Client: The target is Trafficking protein particle complex subunit 6B, from Digenea.

Target sequence: MPSQAPPYDAFDALLTEVVRYACKSTENSHAPDSLRNQLLDSIGFDVGQRLIERYTKDHSRFVTELDVVKYVCTEFWSSVFHKQVDTLKTNYQDMYVLFVSDFCLLERLSRGTQYLPEATKYLSFPTGLLRGALHSLGLSCSVSVDCEKLPSCKFIVKVHRTV

Starting minibinder: MAKKKKAVEVLSLLKLTKKEAKKVKKSFKKMLKALKKVKKELKSEPGSKEIERRLFVVDELSKAIKKLIKYLEKHKKEFNDDDDDDD

The predicted pose of the binder on its target:
């Protein structure tokens, strides 16, 4: 057993455990599940927003909305989760779908004893993370997640424009 | 449209008992301990942009969790007390 995980593999496991601790710590409260998910989403939003501020301090301005979304799918996502979003699709209006296969936060949950509805609790943090990053880059949006088959998921971004 | 709620505002809406608030705070402190360990391991690696970005993630996550702990400590008396201190 000579190959111990390097520090960044341990980092992925830690992210999973941090999300798990947050979910577990509110499990026995009287609060509805939706409020617990909002907590994780809000933590993600704050982190995503502040990470973008750090990453783009010296970055040249983005030209298009699509350039912003592409940056989030590539540079931003890989900085947190060590790989890029696998596929980006859009309706060329106000919606983007980000497909993620073998997502690290879902891998330990998918090892046979987890049910799909339980897995969606752990996706509130990355949902918030995406929303915070996009909002920091000037896109007012809502983000939802769909998980049909573990450990894959898709994030659905709907852009809200005031004009 | 309603403003998006900050994490501390969402935490207050959970209407935790004093016992539940202590449990949540303990869990957040465990998270911070784990994050400090990861930070030490990352700092022992040769510097790179990847290591720097991971340190940023650890730092921002730690800050967010510290805010929640400070909220729980500051508002300790405001949690429901119908079941905790009498046991």
């Amino acid at each position: 057993m000579p190959s111990q995980a390097p520090p960044y593999d341990a980092f992925d496991a830690l992210l999973t455990e941090v999300v798990r601790y947050a979910c577990k710590s509110t499990e026995n409260s009287h609060a509805p599940d939706s409020l617990r998910n909002q907590l994780l989403d809000s933590i993600g939003f704050d982190v995503g927003q502040r990470l973008i501020e750090r990453y783009t301090k010296d970055h040249s301005r983005f030209v298009t909305e699509l350039d912003v979304v592409k940056y989030v799918c590539t540079e931003f996502w890989s900085s947190v989760f060590h790989k890029q979003v696998d596929t980006l699709k859009t309706n060329y209006q106000d919606m983007y779908v980000l497909f993620v296969s073998d997502f690290c936060l879902l891998e330990r949950l998918s090892r046979g004893t987890q049910y799909l509805p339980e897995a969606t609790k752990y996706l509130s943090f990355p949902t918030g993370l995406l929303r915070g990053a996009l909002h920091s880059l000037g896109l007012s949006c809502s983000v939802s997640v769909d998980c049909e088959k573990l450990p894959s998921c898709k994030f659905i971004v709907k852009v809200h424009r005031t004009v | 449209m309603a403003k998006k709620k900050k994490a501390v505002e969402v935490l207050s809406l959970l209407k935790l008992t004093k016992k539940e608030a202590k449990k949540v705070k303990k869990s957040f402190k465990k998270m911070l301990k784990a994050l400090k360990k990861v930070k030490k391991e990352l700092k022992s690696e040769p510097g790179s942009k990847e290591i720097e970005r991971r340190l940023f993630v650890v730092d921002e996550l730690s800050k967010a969790i510290k805010k929640l702990i400070k909220y729980l400590e500051k508002h300790k008396k405001e949690f429901n007390d119908d079941d905790d201190d009498d046991d």

Consultant: Every structure and every effect on binding here is a computed prediction, not a measurement.

Client: The first design is L14I/L61H. Binder L14 rests on target A31 and L35, while L61 grazes target L15, V18, I43, V47 and F125. Where does it stand against the start, our incumbent?

Consultant: Far behind in predicted binding. The model cannot place the binder confidently, so there are no new contacts to read. Polar histidine probably suits that greasy patch poorly, though the isoleucine may contribute.

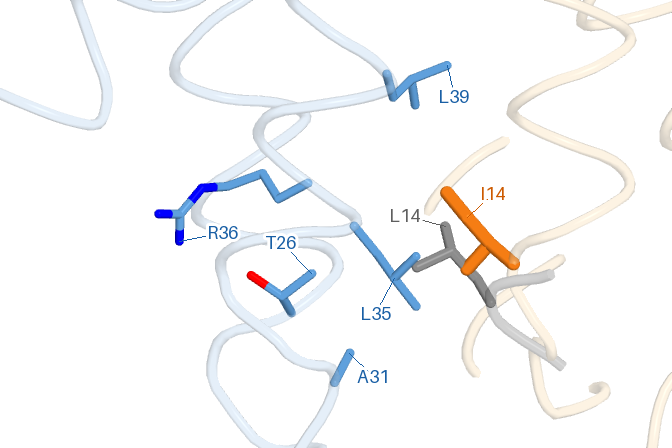
L14I beside target T26, A31, L35 and L39, with the old side chain gray, the new one orange and target residues blue. In every panel, a dashed line is a polar contact in that particular model; only those that persist from model to model count as bonds in the text.

Client: Binder R54 touches target Y8 and hydrogen-bonds to H82, and binder V57 sits against target F11, L51 and V80. Would you expect R54E/V57A to destabilise the complex?

Consultant: Yes, it is likely destabilised. Glutamate keeps Y8 but drops the hydrogen bond, and alanine no longer reaches V80. Either the charge reversal or the smaller hydrophobic side chain could be responsible.

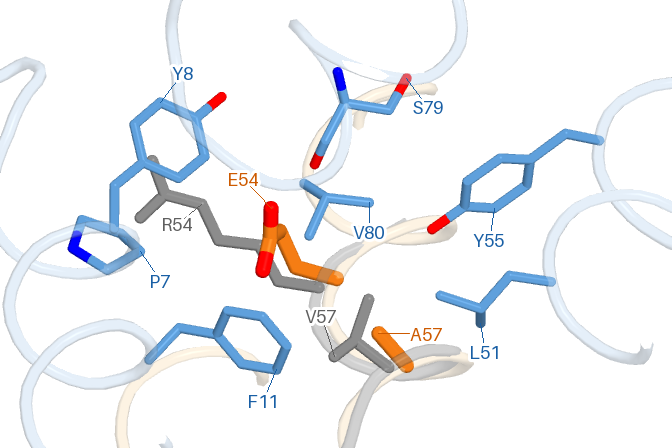
R54E/V57A with target Y8, F11, L51 and V80.

Client: Binder K5 makes a backbone hydrogen bond to target S42, and L61 skims that greasy patch. Is binding diminished in K5G/L61Q?

Consultant: Yes, greatly, by prediction. The S42 bond goes, glutamine settles against target F11, L14 and V47, and the binder shifts, loosening several contacts of its first helix. Burying a polar amide is probably costly, and glycine may add unhelpful flexibility.

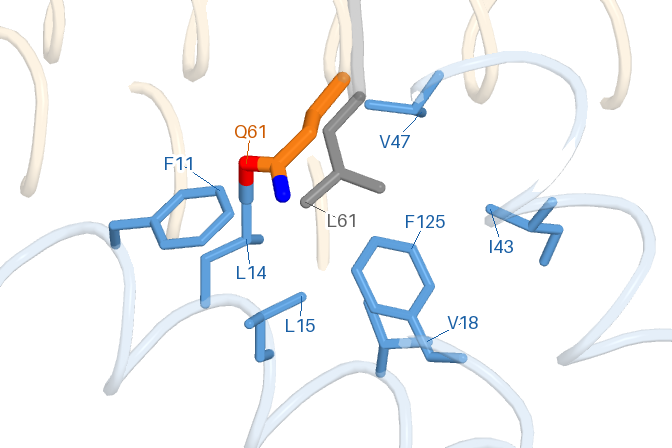
L61Q among target F11, L14, V47 and F125.

Client: R54W/F56Q replaces the arginine at target Y8 and H82, and a ring lying on target R54 and Y55. How does it compare with the incumbent?

Consultant: It is predicted to fall behind. Tryptophan touches target P7 and Y8 without bonding to H82, and glutamine keeps target R54 but leaves Y55. The new bulk apparently cannot make up for a hydrogen bond and an aromatic contact.

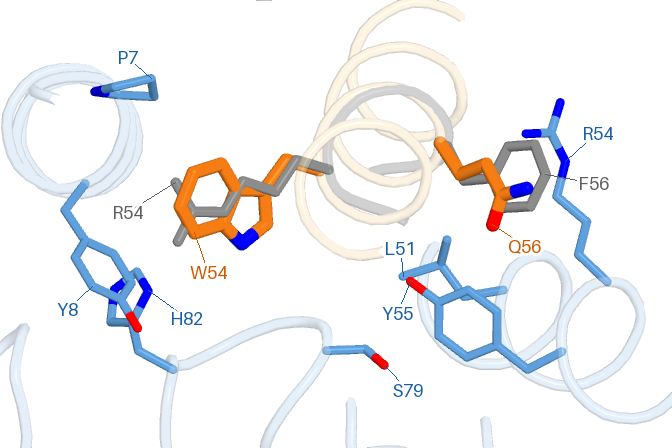
R54W/F56Q with target P7, Y8, R54, Y55 and H82.

Client: Binder F56 lies on target R54 and Y55, while E60 touches target R50 and L51 and forms salt bridges to R50 and R54. Would F56M/E60D destabilise the complex?

Consultant: Yes, that is the prediction. Methionine keeps both partners, but aspartate loses L51 and the R50 bridge, and binder D59 loses its bridge to target R54. The shorter acid may lack reach, although losing the ring could also matter.

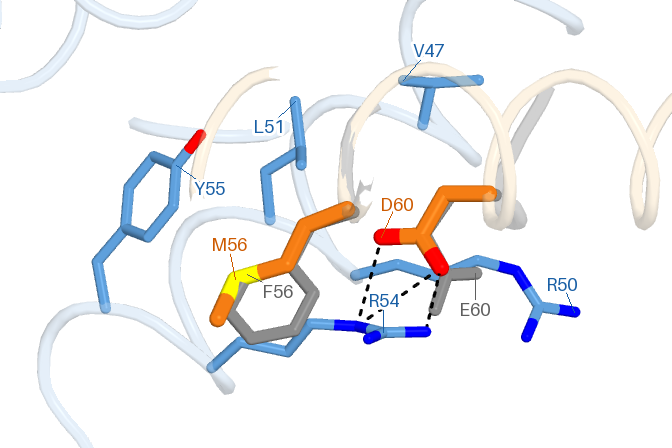
F56M/E60D facing target R50, L51, R54 and Y55.

Client: Binder K23 only brushes target N28, whereas R53 leans on target Y55 and S79 and forms a salt bridge with E75. Does K23H/R53L diminish binding?

Consultant: Yes, predicted binding drops sharply, and no reliable pose emerges. R53L is the likelier cause, since leucine cannot pair with E75, but the swaps are not separated.

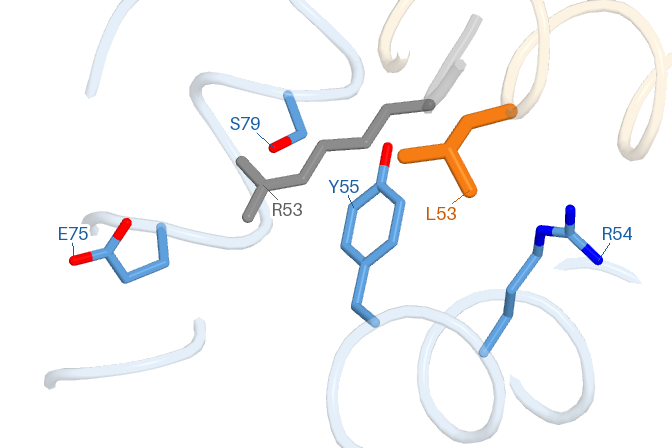
R53L near target Y55, E75 and S79.

Client: L14F/L61M keeps both positions hydrophobic, one at target A31 and L35, the other at the greasy patch. Where does it rank?

Consultant: Behind the incumbent in modelled binding. Phenylalanine meets target S34, L35 and Q38, with a backbone hydrogen bond to H30, and methionine engages target L15, V47 and F125. However, binder K5, V10 and L13 each lose a contact, so the ring may be nudging the first helix out of place.

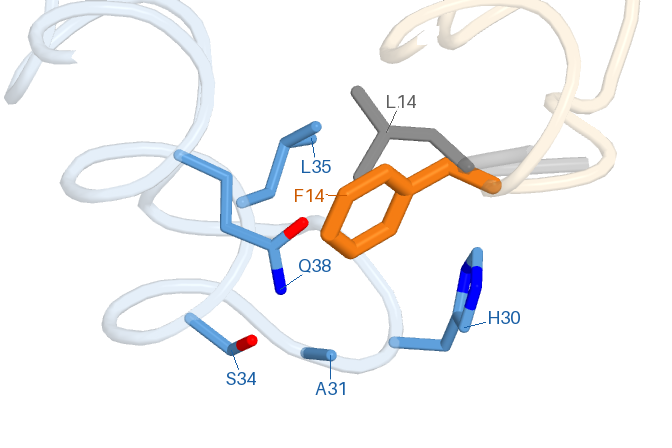
L14F with target H30, S34, L35 and Q38, the old binder laid onto the new pose.

Client: Binder L35 rests on target L14, and binder A64 scarcely reaches target I43, D46 and V47. Would you expect L35I/A64I to destabilise the complex?

Consultant: No, it is likely stabilised, and this design becomes the incumbent. Binder I35 keeps target L14, while I64 now presses on target I43 and D46. Filling the space beside the alanine plausibly outweighs losses such as binder K67's salt bridge to D46, though either swap may contribute.

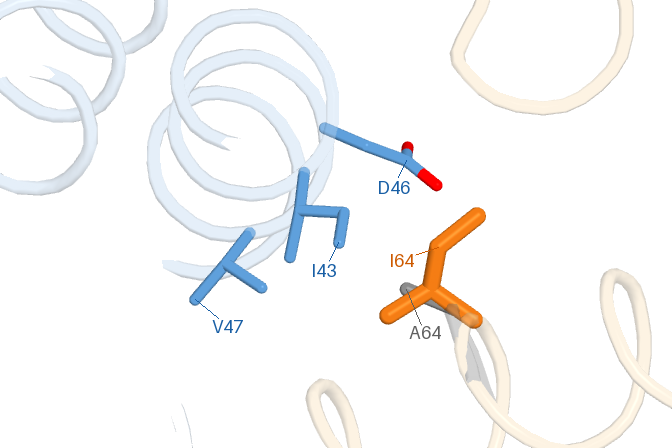
A64I against target I43, D46 and V47.

Client: In this incumbent, binder R54 pairs with target D9, touches F11 and hydrogen-bonds to H82. Binder L61 nestles against target V18, V47 and F125. Is binding diminished by adding R54F/L61R?

Consultant: Yes, severely, in the model, which finds no trustworthy placement. Arginine would put a charge among hydrophobic side chains, and phenylalanine cannot supply the old polar contacts. Both probably hurt.

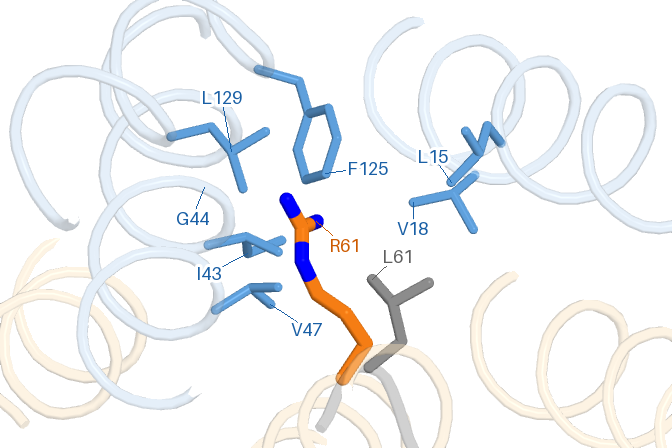
L61R among target V18, I43, V47 and F125, the variant laid onto the earlier design's pose.

Client: Binder K15 has no consistent partner, while E60 touches target V47 and bridges to target R50 and R54. Where does K15S/E60P stand?

Consultant: Far behind the incumbent in predicted binding. Serine also finds no steady partner. Proline touches both arginines but cannot balance their charge, and binder R53 and D59 lose their salt bridges too. Lacking a backbone NH, proline may also distort the third helix.

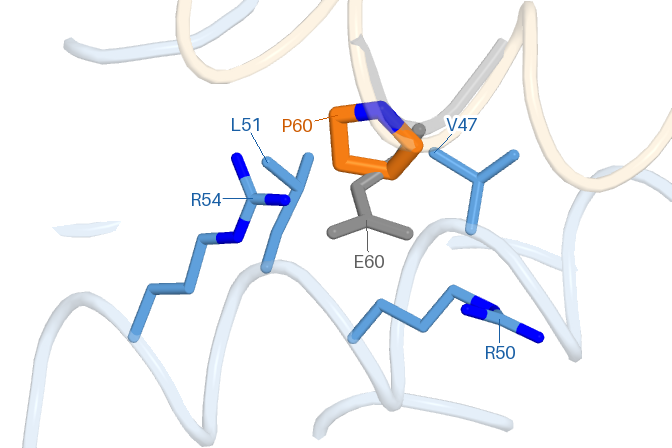
E60P beside target V47, R50, L51 and R54.

Client: Binder L11 and F28 each make only glancing contact with target L39. Would L11I/F28Y destabilise the complex?

Consultant: No, it is predicted to be more stable, so both swaps join the incumbent. Isoleucine sits firmly on L39, while tyrosine just brushes target S25 and L39. Isoleucine's branching may fit better here, but these modest contact changes do not settle which swap helps.

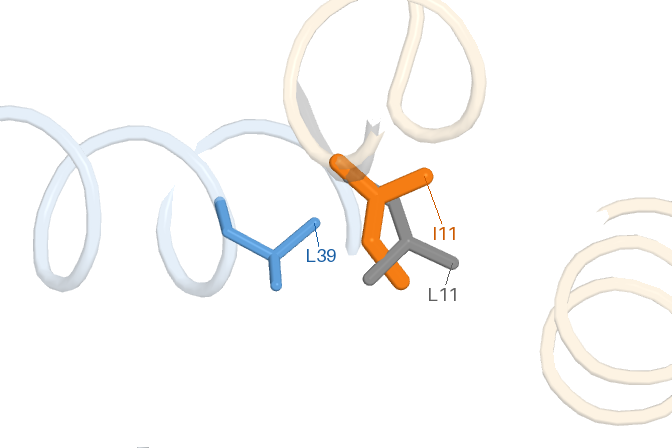
L11I next to target L39.

Client: Binder E50 has no steady target contact, and K63 sits near the like charge of target R54. Is binding diminished in E50L/K63H?

Consultant: No, predicted binding is about the same, and the incumbent stays. Leucine grazes target S78, and histidine rests on target R50. Any relief from repulsion may be offset elsewhere, as binder E20 lets go of target S29 and the backbone of H30.

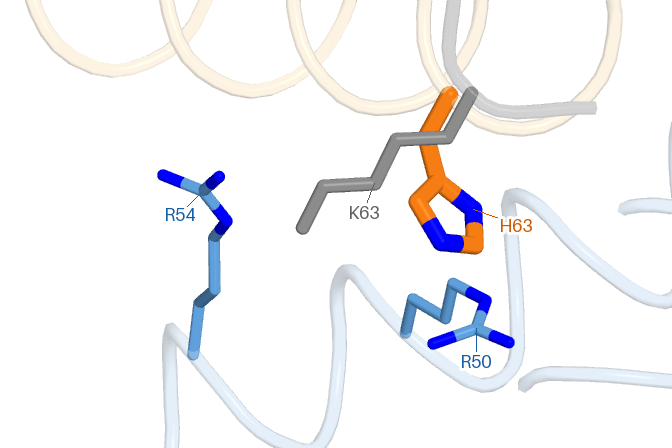
K63H with target R50 and R54.

Client: Binder K6 skims target S42, and L14 now fits against target T26, A31 and L35. How does K6Q/L14M compare with the incumbent?

Consultant: It trails in predicted binding. Glutamine still skims S42, methionine trades A31 for target L39, and binder A7 comes off S42. Leucine's shape may seat the first helix best, consistent with the isoleucine and phenylalanine designs, though each carries a second swap.

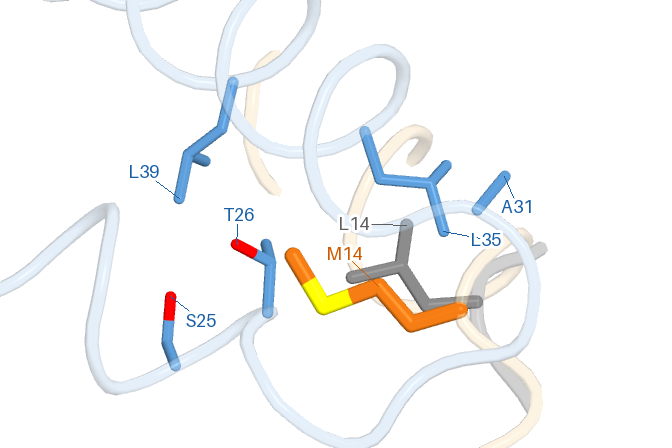
L14M among target T26, A31, L35 and L39.

Client: Binder M31 lies on target Y21 and A22, and F56 on target R54 and Y55. Would you expect M31L/F56A to destabilise the complex?

Consultant: Yes, it likely does. Leucine touches target E17, V18 and Y21 but leaves A22, and alanine keeps only target R54. Losing the ring against Y55 is a plausible cost, though M31L may share the blame.

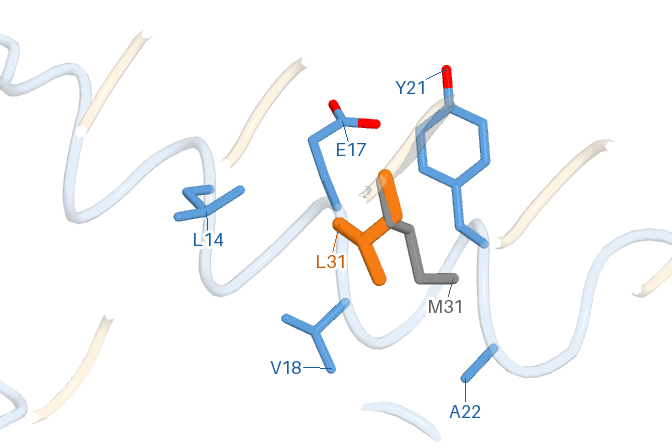
M31L beside target E17, V18, Y21 and A22.

Client: Binder V24 touches target S25, and L68 covers target I43. Does V24A/L68E diminish binding?

Consultant: Yes, the predicted loss is large, with no dependable pose. Glutamate probably pays heavily for giving up water beside hydrophobic I43, and alanine offers S25 less surface.

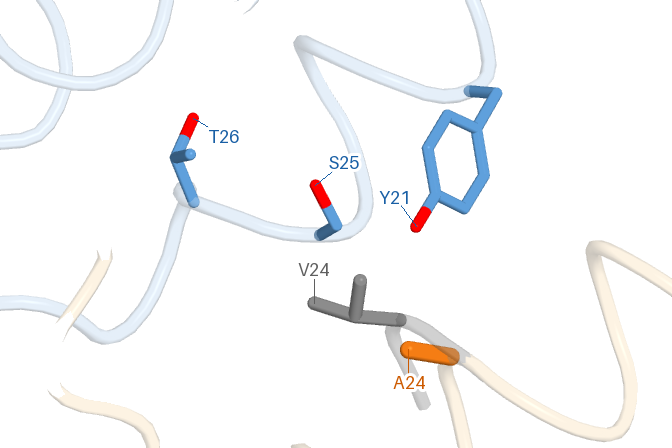
V24A near target Y21, S25 and T26.

Client: Binder K23 lightly brushes target K24, S25 and N28, while V38 rests on target A10 and L14. Where does K23N/V38Y stand?

Consultant: About level in predicted binding, so the incumbent is kept. Asparagine has no steady contact, and tyrosine adds target F11 to the valine's partners. Binder D59 loses its bridge to target R54, which may cancel the gain.

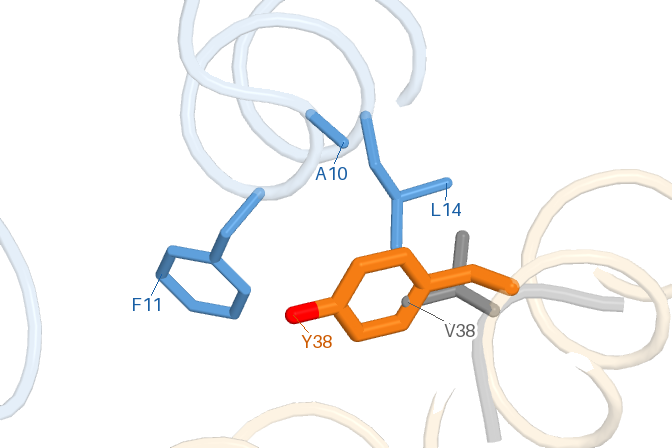
V38Y with target A10, F11 and L14.

Client: Which design is best overall?

Consultant: The one carrying L11I/F28Y/L35I/A64I, which has a confidently modelled interface and is predicted to bind better than the start.

Its sequence: MAKKKKAVEVISLLKLTKKEAKKVKKSYKKMLKAIKKVKKELKSEPGSKEIERRLFVVDELSKIIKKLIKYLEKHKKEFNDDDDDDD

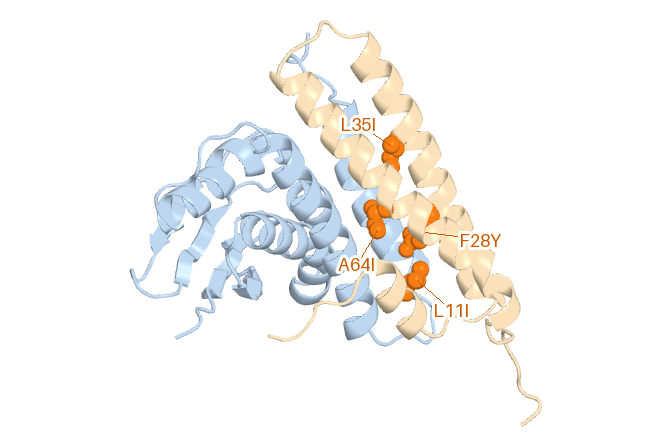
The whole final complex, target pale blue and binder pale orange, with the L11I/F28Y/L35I/A64I side chains as orange spheres.

Client: What does this target want from a binder?

Consultant: The swaps come in pairs, so preferences at single positions are inferences. The predictions favor a hydrophobic face on the binder's third helix: V57 on target F11 and L51, L61 by target F125, and I64 and L68 on target I43. Beside it, they favor binder F56's ring on target Y55 and long, complementary charges: binder R53 to target E75, binder R54 to target D9, and binder E60 by target R50 and R54.

On the other helices, they favor well-fitted aliphatic side chains: binder I11 on target L39, binder L14 on target A31 and L35, binder M31 on target Y21, and binder I35 on target L14. Binder Y28 comes along with I11 but makes little contact.

They disfavor polar or charged residues at binder positions 61 and 68, proline at 60, removing the charges at 53 and 54, and shrinking 56 or 57. Extra contacts at one position seem to bring little when they cost others elsewhere.